The target is a bacterial shikimate kinase, with the sequence: MSLKYKRITLIGMSGVGKTTFGKELAKQESYTFIDTDLLIEKQLHSKIKPYIKKYGEKNFKALEENTILNLPIDEHTIISTGGSVIYSENAMNYLKKESTIVYLKDSLKNIKNRIKDFNKRGLIMGNHDSLESLYNERRKYYENYADITINYPDFFSISKILHTITSHLS

The starting binder is a nanobody of 118 residues, with the sequence: EVQLVESGGGLVQPGGSLTLSCAASGSKFLIYWMAWYRQAPGKKRELVAGIGFHGSATYADSVKGRFTISRDNAKNSVYLQMNSLRAEDTAVYYCAVIESGDDLDIHWGQGTLVTVSS

A model of the two together, with the target as the first chain:
């Protein structure tokens, strides 16, 4: 059982498990897994949040874009991206040219519940007053860029979500 | 295992120039990122300049216009041309690379001392 797509880029909101499911899918299918946020943190020798606090979002956006534009994407690679990557047109055009863009979509309700249960401190709102406002804005970008949208099942189960993703991509 | 061989450090007067070079060997994977970092006494190690696989460079603000990074993918080598050196550039300079692979492992050189002194 092999995936249909040789080069896959995962996009979606923080909290949908892009890294968790991407890494497990790569292990399952013998693909290389790349987390672009981890790559940036290794390049900086620093975490992203302190970097943004010290140097600003403009500098981070430029670094993220440059990192992605310089990423050689080989066959049998799965890439997990940051939730805000969709704001860089150049980065997204490169990823779309070099890979299949897969939007991992969960409902706002499920994301709210997962964040509440899972990580109360980690909510990054940017300029938005609510998670709902952020979700609605970003969903439009994700849907516009996606080659494939995978809707999560109605209830949270790691194995069920992974099976759903695998089935859509096989 | 990746091994890094650095050269080019030394003592130089303010306004002078040095070229650092670093060759990576033993890599089984593509090298996504080649870079120079530096650490001055009492300071954290910081990125000076880095260069991605396709040749786009990133520079610390403090060295822009004075330093130039380049890489030769055929030799897996990275170079830092340092011009108009200042006393505050005094540091141990480390070559580093990031290979492709699941963990994005970073490999460090042993460091080379650059001293800028009048």
């Amino acid at each position: 059982m092999s995936l249909k797509y040789k080069r896959i880029t995962l996009i979606g909101m923080s909290g949908v498990g892009k890294t968790t499911f991407g890494k497990e899918l790569a292990k399952q299918e013998s693909y290389t897994f790349i987390d672009t946020d981890l790559l940036i943190e290794k390049q900086l020798h620093s975490k992203i949040k302190p970097y943004i606090k010290k140097y600003g979002e403009k500098n981070f956006k430029a670094l993220e874009e440059n990192t992605i534009l310089n990423l050689p994407i080989d066959e049998h690679t799965i890439i997990s991206t940051g939730g805000s990557v969709i704001y860089s047109e150049n980065a997204m055009n490169y990823l779309k040219k070099e890979s299949t863009i897969v939007y991992l979509k969960d409902s706002l309700k499920n994301i709210k519940n997962r964040i509440k249960d899972f990580n109360k401190r980690g909510l990054i709102m940017g300029n938005h007053d609510s998670l709902e406002s952020l979700y609605n804005e970003r969903r439009k970008y994700y849907e516009n860029y996606a080659d494939i949208t995978i809707n999560y099942p109605d209830f949270f189960s790691i194995s069920k979500i992974l099976h759903t993703i695998t089935s859509h991509l096989s | 295992e990746v091994q890094l061989v650095e050269s080019g450090g030394g003592l130089v007067q303010p306004g002078g120039s040095l070229t650092l070079s670093c060759a990576a060997s033993g890599s089984k994977f593509l090298i996504y990122w080649m870079a120079w970092y530096r650490q001055a006494p009492g300071k954290k190690r910081e990125l000076v300049a880095g260069i991605g696989f396709h040749g786009s460079a990133t520079y610390a603000d403090s060295v822009k216009g004075r330093f130039t990074i380049s890489r030769d993918n055929a030799k897996n080598s990275v170079y830092l041309q340092m011009n108009s050196l200042r006393a505050e550039d005094t540091a141990v300079y480390y070559c580093a690379v990031i290979e492709s692979g699941d963990d994005l492992d970073i490999h460090w050189g042993q460091g080379t001392l650059v001293t800028v002194s009048s």

The site is largely helical. One side is formed by target L39, K42, Q43 and H45, next to the strand residues F33 and I34, and the other by the target stretch from N66 to P72. The binder's CDR3 loop and framework face the first side, CDR2 faces the second, and CDR1 reaches both. Residues are numbered sequentially along each chain, not by an antibody scheme. All structures and effects on binding reported here come from computation, not experiment.

## Variant 1: position 33

Swapping W to H at position 33, in CDR1, is predicted to be strongly detrimental. The starting tryptophan rests against target Q43, whereas the histidine variant has no reliable bound arrangement. The smaller, more polar ring probably cannot cover the same surface, and W33 stays.

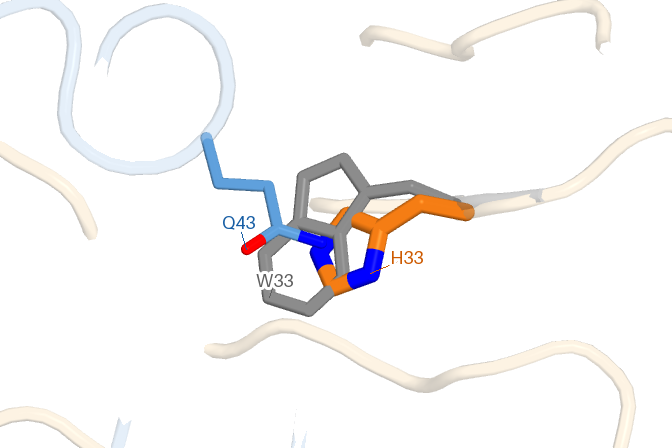
W to H at position 33, overlaid on the earlier pose, with the old side chain in gray, the new one in orange and target Q43 in blue. Only one of the repeated predictions is pictured each time, with dashes for its possible hydrogen bonds; some don't hold up in repeat predictions, and the text doesn't count them.

## Variant 2: position 56

As a result of S to Q at position 56, in CDR2, predicted affinity rises. Glutamine keeps the backbone hydrogen bond to target N70 and trades serine's side-chain hydrogen bond for packing against that residue. Binder H54 also gains contact with target P72. Covering N70 may be worth more than the lost bond. This variant becomes the best design so far.

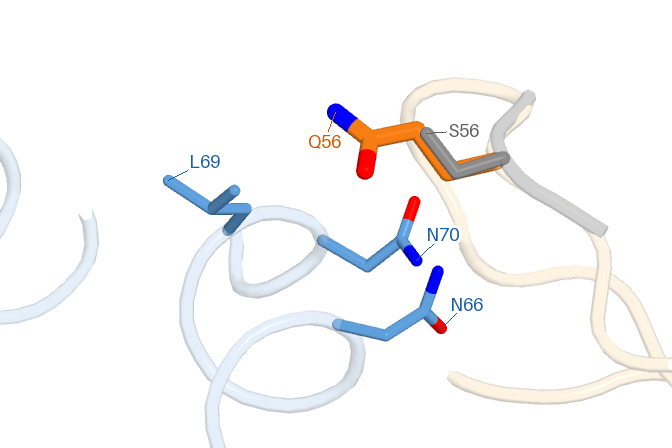
S to Q at position 56, with target N66, L69 and N70.

## Variant 3: position 98

With I to W at position 98, the modelled variant looks like a far worse binder than the best design so far. This CDR3 isoleucine sits against target L39, K42 and Q43, and with tryptophan the binder cannot be placed with confidence. The space is probably too tight for an indole ring, so I98 is kept.

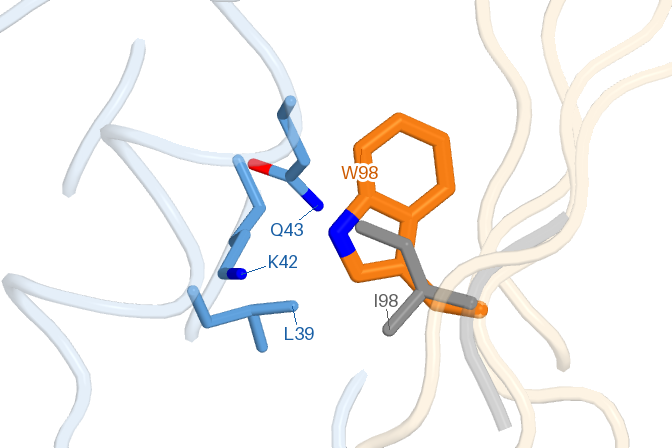
I to W at position 98, overlaid on the earlier pose, with target L39, K42 and Q43.

## Variant 4: positions 54 and 103

With H to I at position 54 and D to T at position 103, affinity is estimated to be far lower than that of the best design so far. Beforehand, H54 in CDR2 lies against target N70 and P72 and bonds to N70 through its backbone, while D103 in CDR3 only grazes target L38 and K42. The variant's placement is uncertain, and the loss cannot be assigned to either swap. Both are dropped.

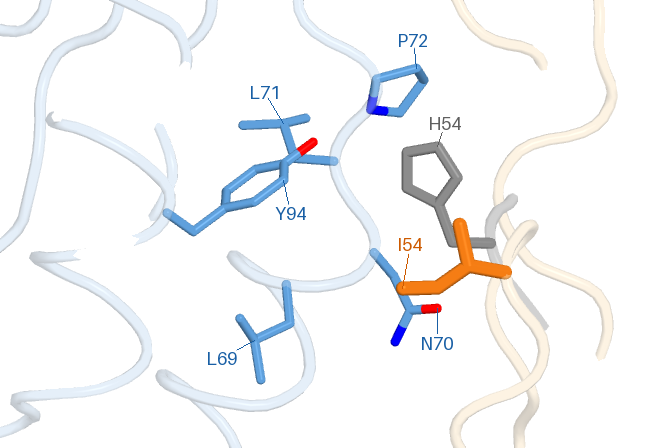
H to I at position 54, with target L69, N70, L71, P72 and Y94.

## Variant 5: positions 33 and 53

If the binder takes W to Y at position 33 and F to L at position 53, it is expected to bind much less strongly. Binder W33 covers target Q43, and F53 in CDR2 meets target P72. Both replacements reduce aromatic surface, which may explain why no dependable complex emerges, although their effects cannot be separated. Neither is retained.

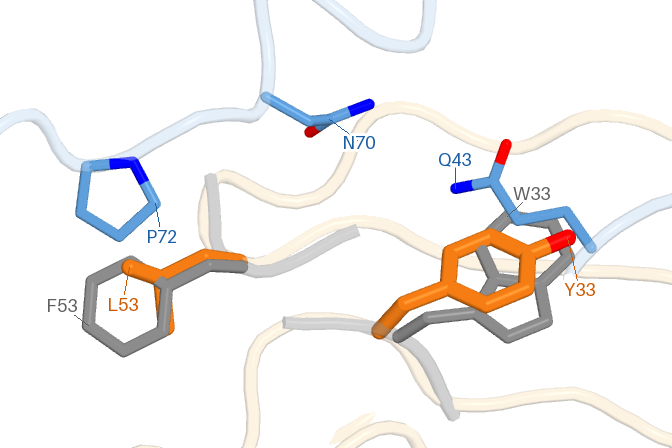
W to Y at position 33 and F to L at position 53, overlaid on the earlier pose, with target Q43, N70 and P72.

## Variant 6: position 106

The swap modelled here is I to V at position 106, in CDR3, and it appears to enhance binding. Isoleucine only brushes target K42, whereas the shorter valine settles against it. Binder Y37 gains contact with target H45, binder Q56 reaches target L69, and the backbone of binder D103 bonds to K42, while binder H54 leaves target P72. Removing a methyl group may let the binder seat more closely. V106 is carried forward.

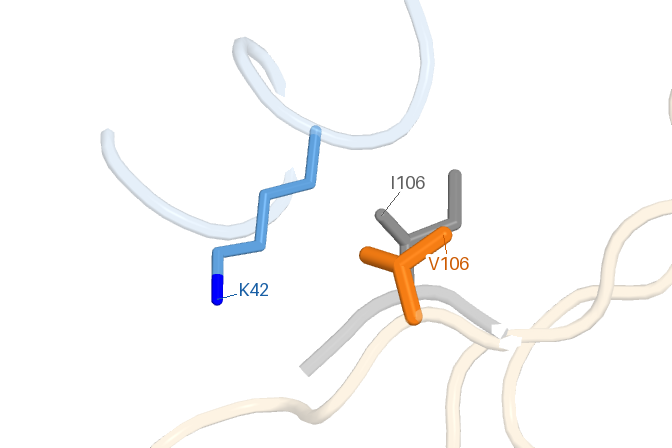
I to V at position 106, with target K42.

## Variant 7: position 33

For W to A at position 33, the computed verdict is strongly detrimental. Alanine removes the whole ring system that lies on target Q43, and the binder no longer has a well-defined position. This suggests that the bulk of the indole supports the interface. The swap is discarded.

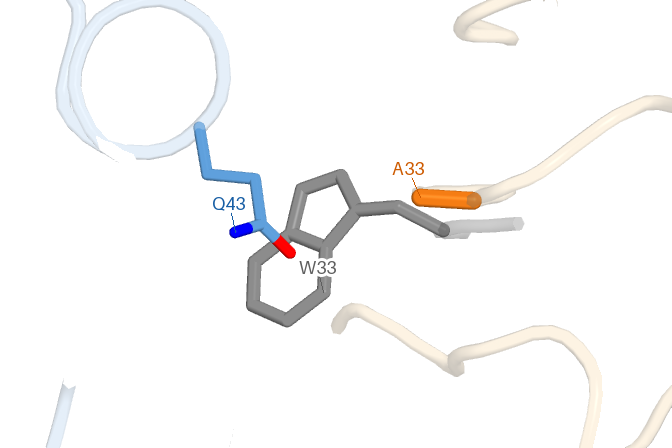
W to A at position 33, with target Q43.

## Variant 8: position 104

As a result of L to V at position 104, in CDR3, predicted affinity falls sharply. Leucine contacts target L38, L39 and K42, and its backbone bonds to K42. The valine variant yields no trustworthy contacts. A side chain that branches right beside the backbone may fit this spot poorly, and the best design so far keeps leucine.

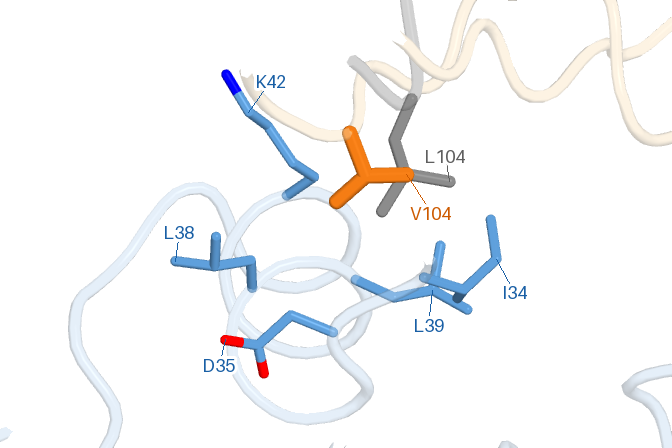
L to V at position 104, with target I34, D35, L38, L39 and K42.

## Variant 9: positions 32 and 53

With Y to Q at position 32 and F to T at position 53, the modelled variant looks like a much worse binder than the best design so far. Y32 in CDR1 lies on target I34, L71 and P72, and binder F53 also meets P72. Without these rings, the binding mode is unresolved. Polar replacements probably suit this nonpolar patch poorly, but neither is tested alone. Both rings stay.

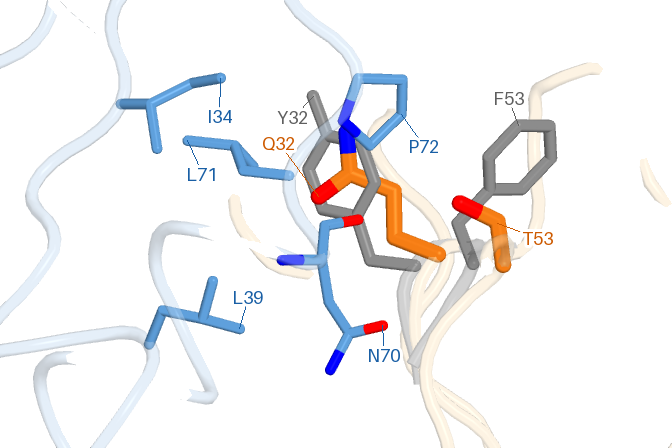
Y to Q at position 32 and F to T at position 53, overlaid on the earlier pose, with target I34, L39, N70, L71 and P72.

## Variant 10: position 98

With I to L at position 98, affinity is estimated to be far below that of the best design so far. Isoleucine's fit against target L39, K42 and Q43 gives way to an uncertain complex. Because leucine has the same size and similar hydrophobicity, shape is the likely requirement. I98 remains.

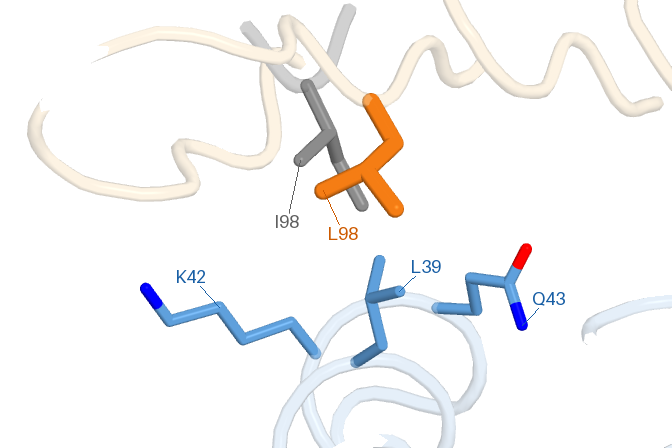
I to L at position 98, with target L39, K42 and Q43.

## Variant 11: position 104

If edited by L to I at position 104, the binder is expected to hold the target far less strongly. Isoleucine still touches target L38, L39 and K42, but the backbone hydrogen bond to K42 disappears. So do the bonds from binder D103 to target K42 and from binder D102 to target F33. As with valine, branching next to the backbone may distort the loop. The swap is not kept.

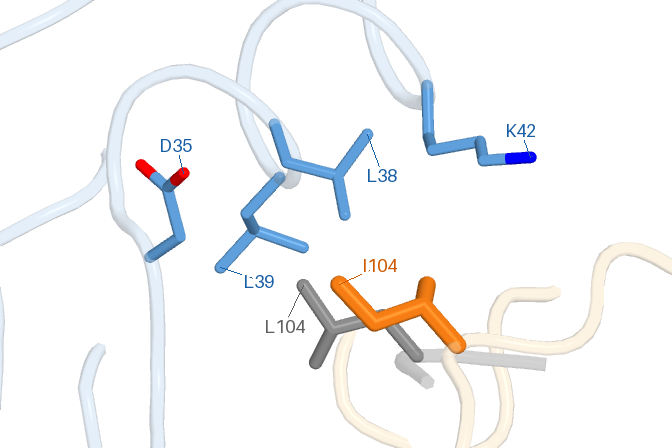
L to I at position 104, with target D35, L38, L39 and K42.

## Variant 12: position 52

Modelled in this case is G to L at position 52, in CDR2, and it appears to impair binding severely. Glycine makes only glancing contact with target N70, yet leucine leaves the binder without a reliable placement. There may be no room for a side chain, or the loop may need glycine's backbone freedom. G52 is retained.

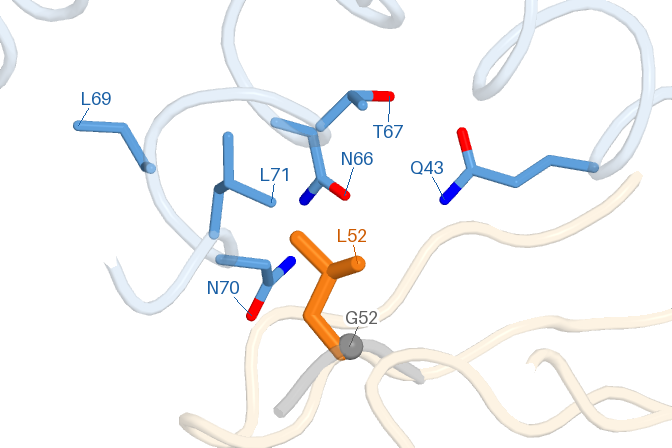
G to L at position 52, overlaid on the earlier pose, with target Q43, N66, T67, L69, N70 and L71.

## Variant 13: position 102

Swapping D to P at position 102, in CDR3, is predicted to be beneficial. Aspartate forms a hydrogen bond to the backbone of target F33, whereas proline makes no lasting target contact. Elsewhere, binder Y32 gains target L39, and binder H54 returns to target P72. The local contacts do not explain the gain, though proline may stiffen the loop in a useful shape. P102 joins the best design so far.

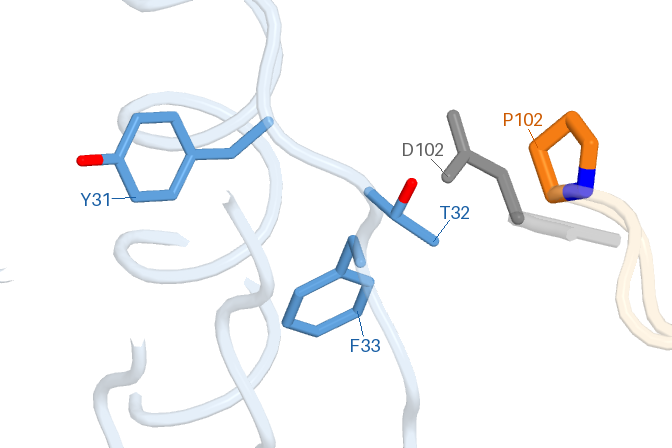
D to P at position 102, with target Y31, T32 and F33.

## Variant 14: position 33

As a result of W to L at position 33, much of the predicted affinity is lost. Leucine is hydrophobic but lacks the broad, flat face that tryptophan presents to target Q43, and no convincing complex forms. Hydrophobicity alone seems insufficient here, and W33 stays.

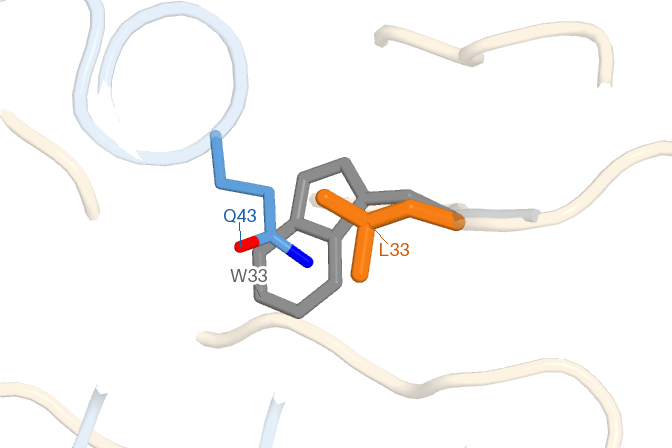
W to L at position 33, overlaid on the earlier pose, with target Q43.

## Variant 15: positions 56 and 104

With Q to I at position 56 and L to W at position 104, the modelled variant looks like a better binder than the best design so far. Binder I56 keeps glutamine's contacts with target L69 and N70, including the backbone hydrogen bond, and adds target N66. Binder W104 gives up packing against target L38 and K42 and reaches target I34, while keeping L39 and the backbone bond to K42.

Binder Y32 gains hydrogen bonds to target Q43 and the backbone of target T67, along with contact to N70, while binder H54 loses target P72. Added nonpolar surface with the backbone bonds intact may explain the gain, but neither swap can be credited alone. Both are carried forward.

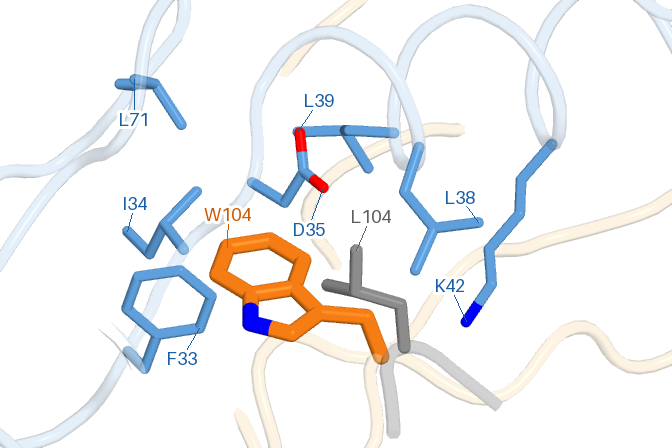
L to W at position 104, with target F33, I34, D35, L38, L39, K42 and L71.

## Variant 16: position 52

With G to S at position 52, affinity is estimated to be far lower than that of the best design so far. Glycine scarcely reaches target N70, and with serine the bound arrangement is uncertain. That even a small side chain fares badly supports a need for minimal bulk or for glycine's backbone geometry. The swap is dropped.

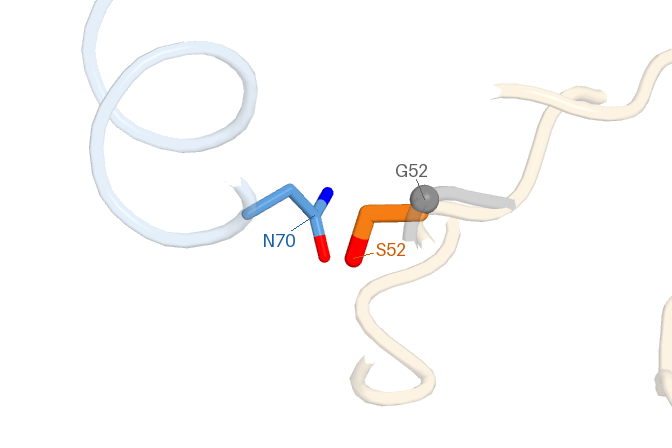
G to S at position 52, overlaid on the earlier pose, with target N70.

## The final design and what the target favors

The best design overall is variant 15, which is predicted to bind far better than the start. Its net changes are S to I at position 56, D to P at position 102, L to W at position 104 and I to V at position 106.

Its sequence is: EVQLVESGGGLVQPGGSLTLSCAASGSKFLIYWMAWYRQAPGKKRELVAGIGFHGIATYADSVKGRFTISRDNAKNSVYLQMNSLRAEDTAVYYCAVIESGPDWDVHWGQGTLVTVSS

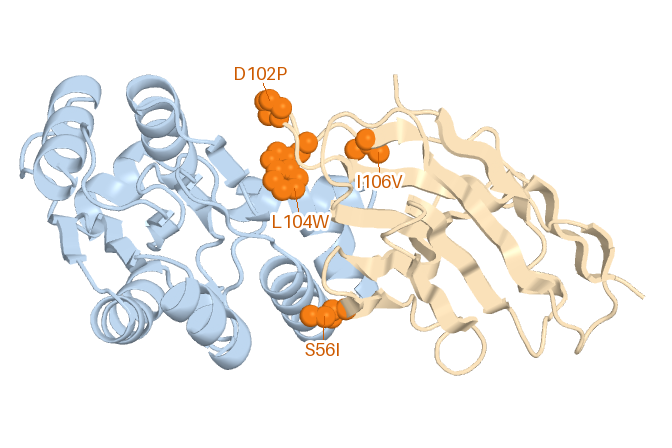
The whole final complex, with the target in pale blue, the binder in pale orange and the side chains that differ from the start as orange spheres.

Against the target helix bearing L39, K42 and Q43, the predictions favor precisely shaped nonpolar side chains on the binder: tryptophan at 33, isoleucine at 98 and valine at 106. Position 104 suits leucine or, alongside I56, tryptophan, both of which preserve its backbone hydrogen bond to target K42. Proline is favored at 102 despite making no steady contact, and framework Y37 and W108 extend the interface to target H45.

Around target N70 and P72, the favored design keeps aromatic rings at binder positions 32 and 53, although these are only varied in paired swaps. It also keeps glycine at 52 and the backbone hydrogen bonds from positions 54 to 56 to target N70. Position 56 does better with a side chain that packs against the target than with serine.

The predictions argue against shrinking binder W33, enlarging or reshaping I98, adding a side chain at 52, or placing valine or isoleucine at 104. Chemical similarity is a poor guide at this site: exchanging leucine and isoleucine at 98 or 104 carries a large predicted cost, while trimming isoleucine to valine at 106 helps.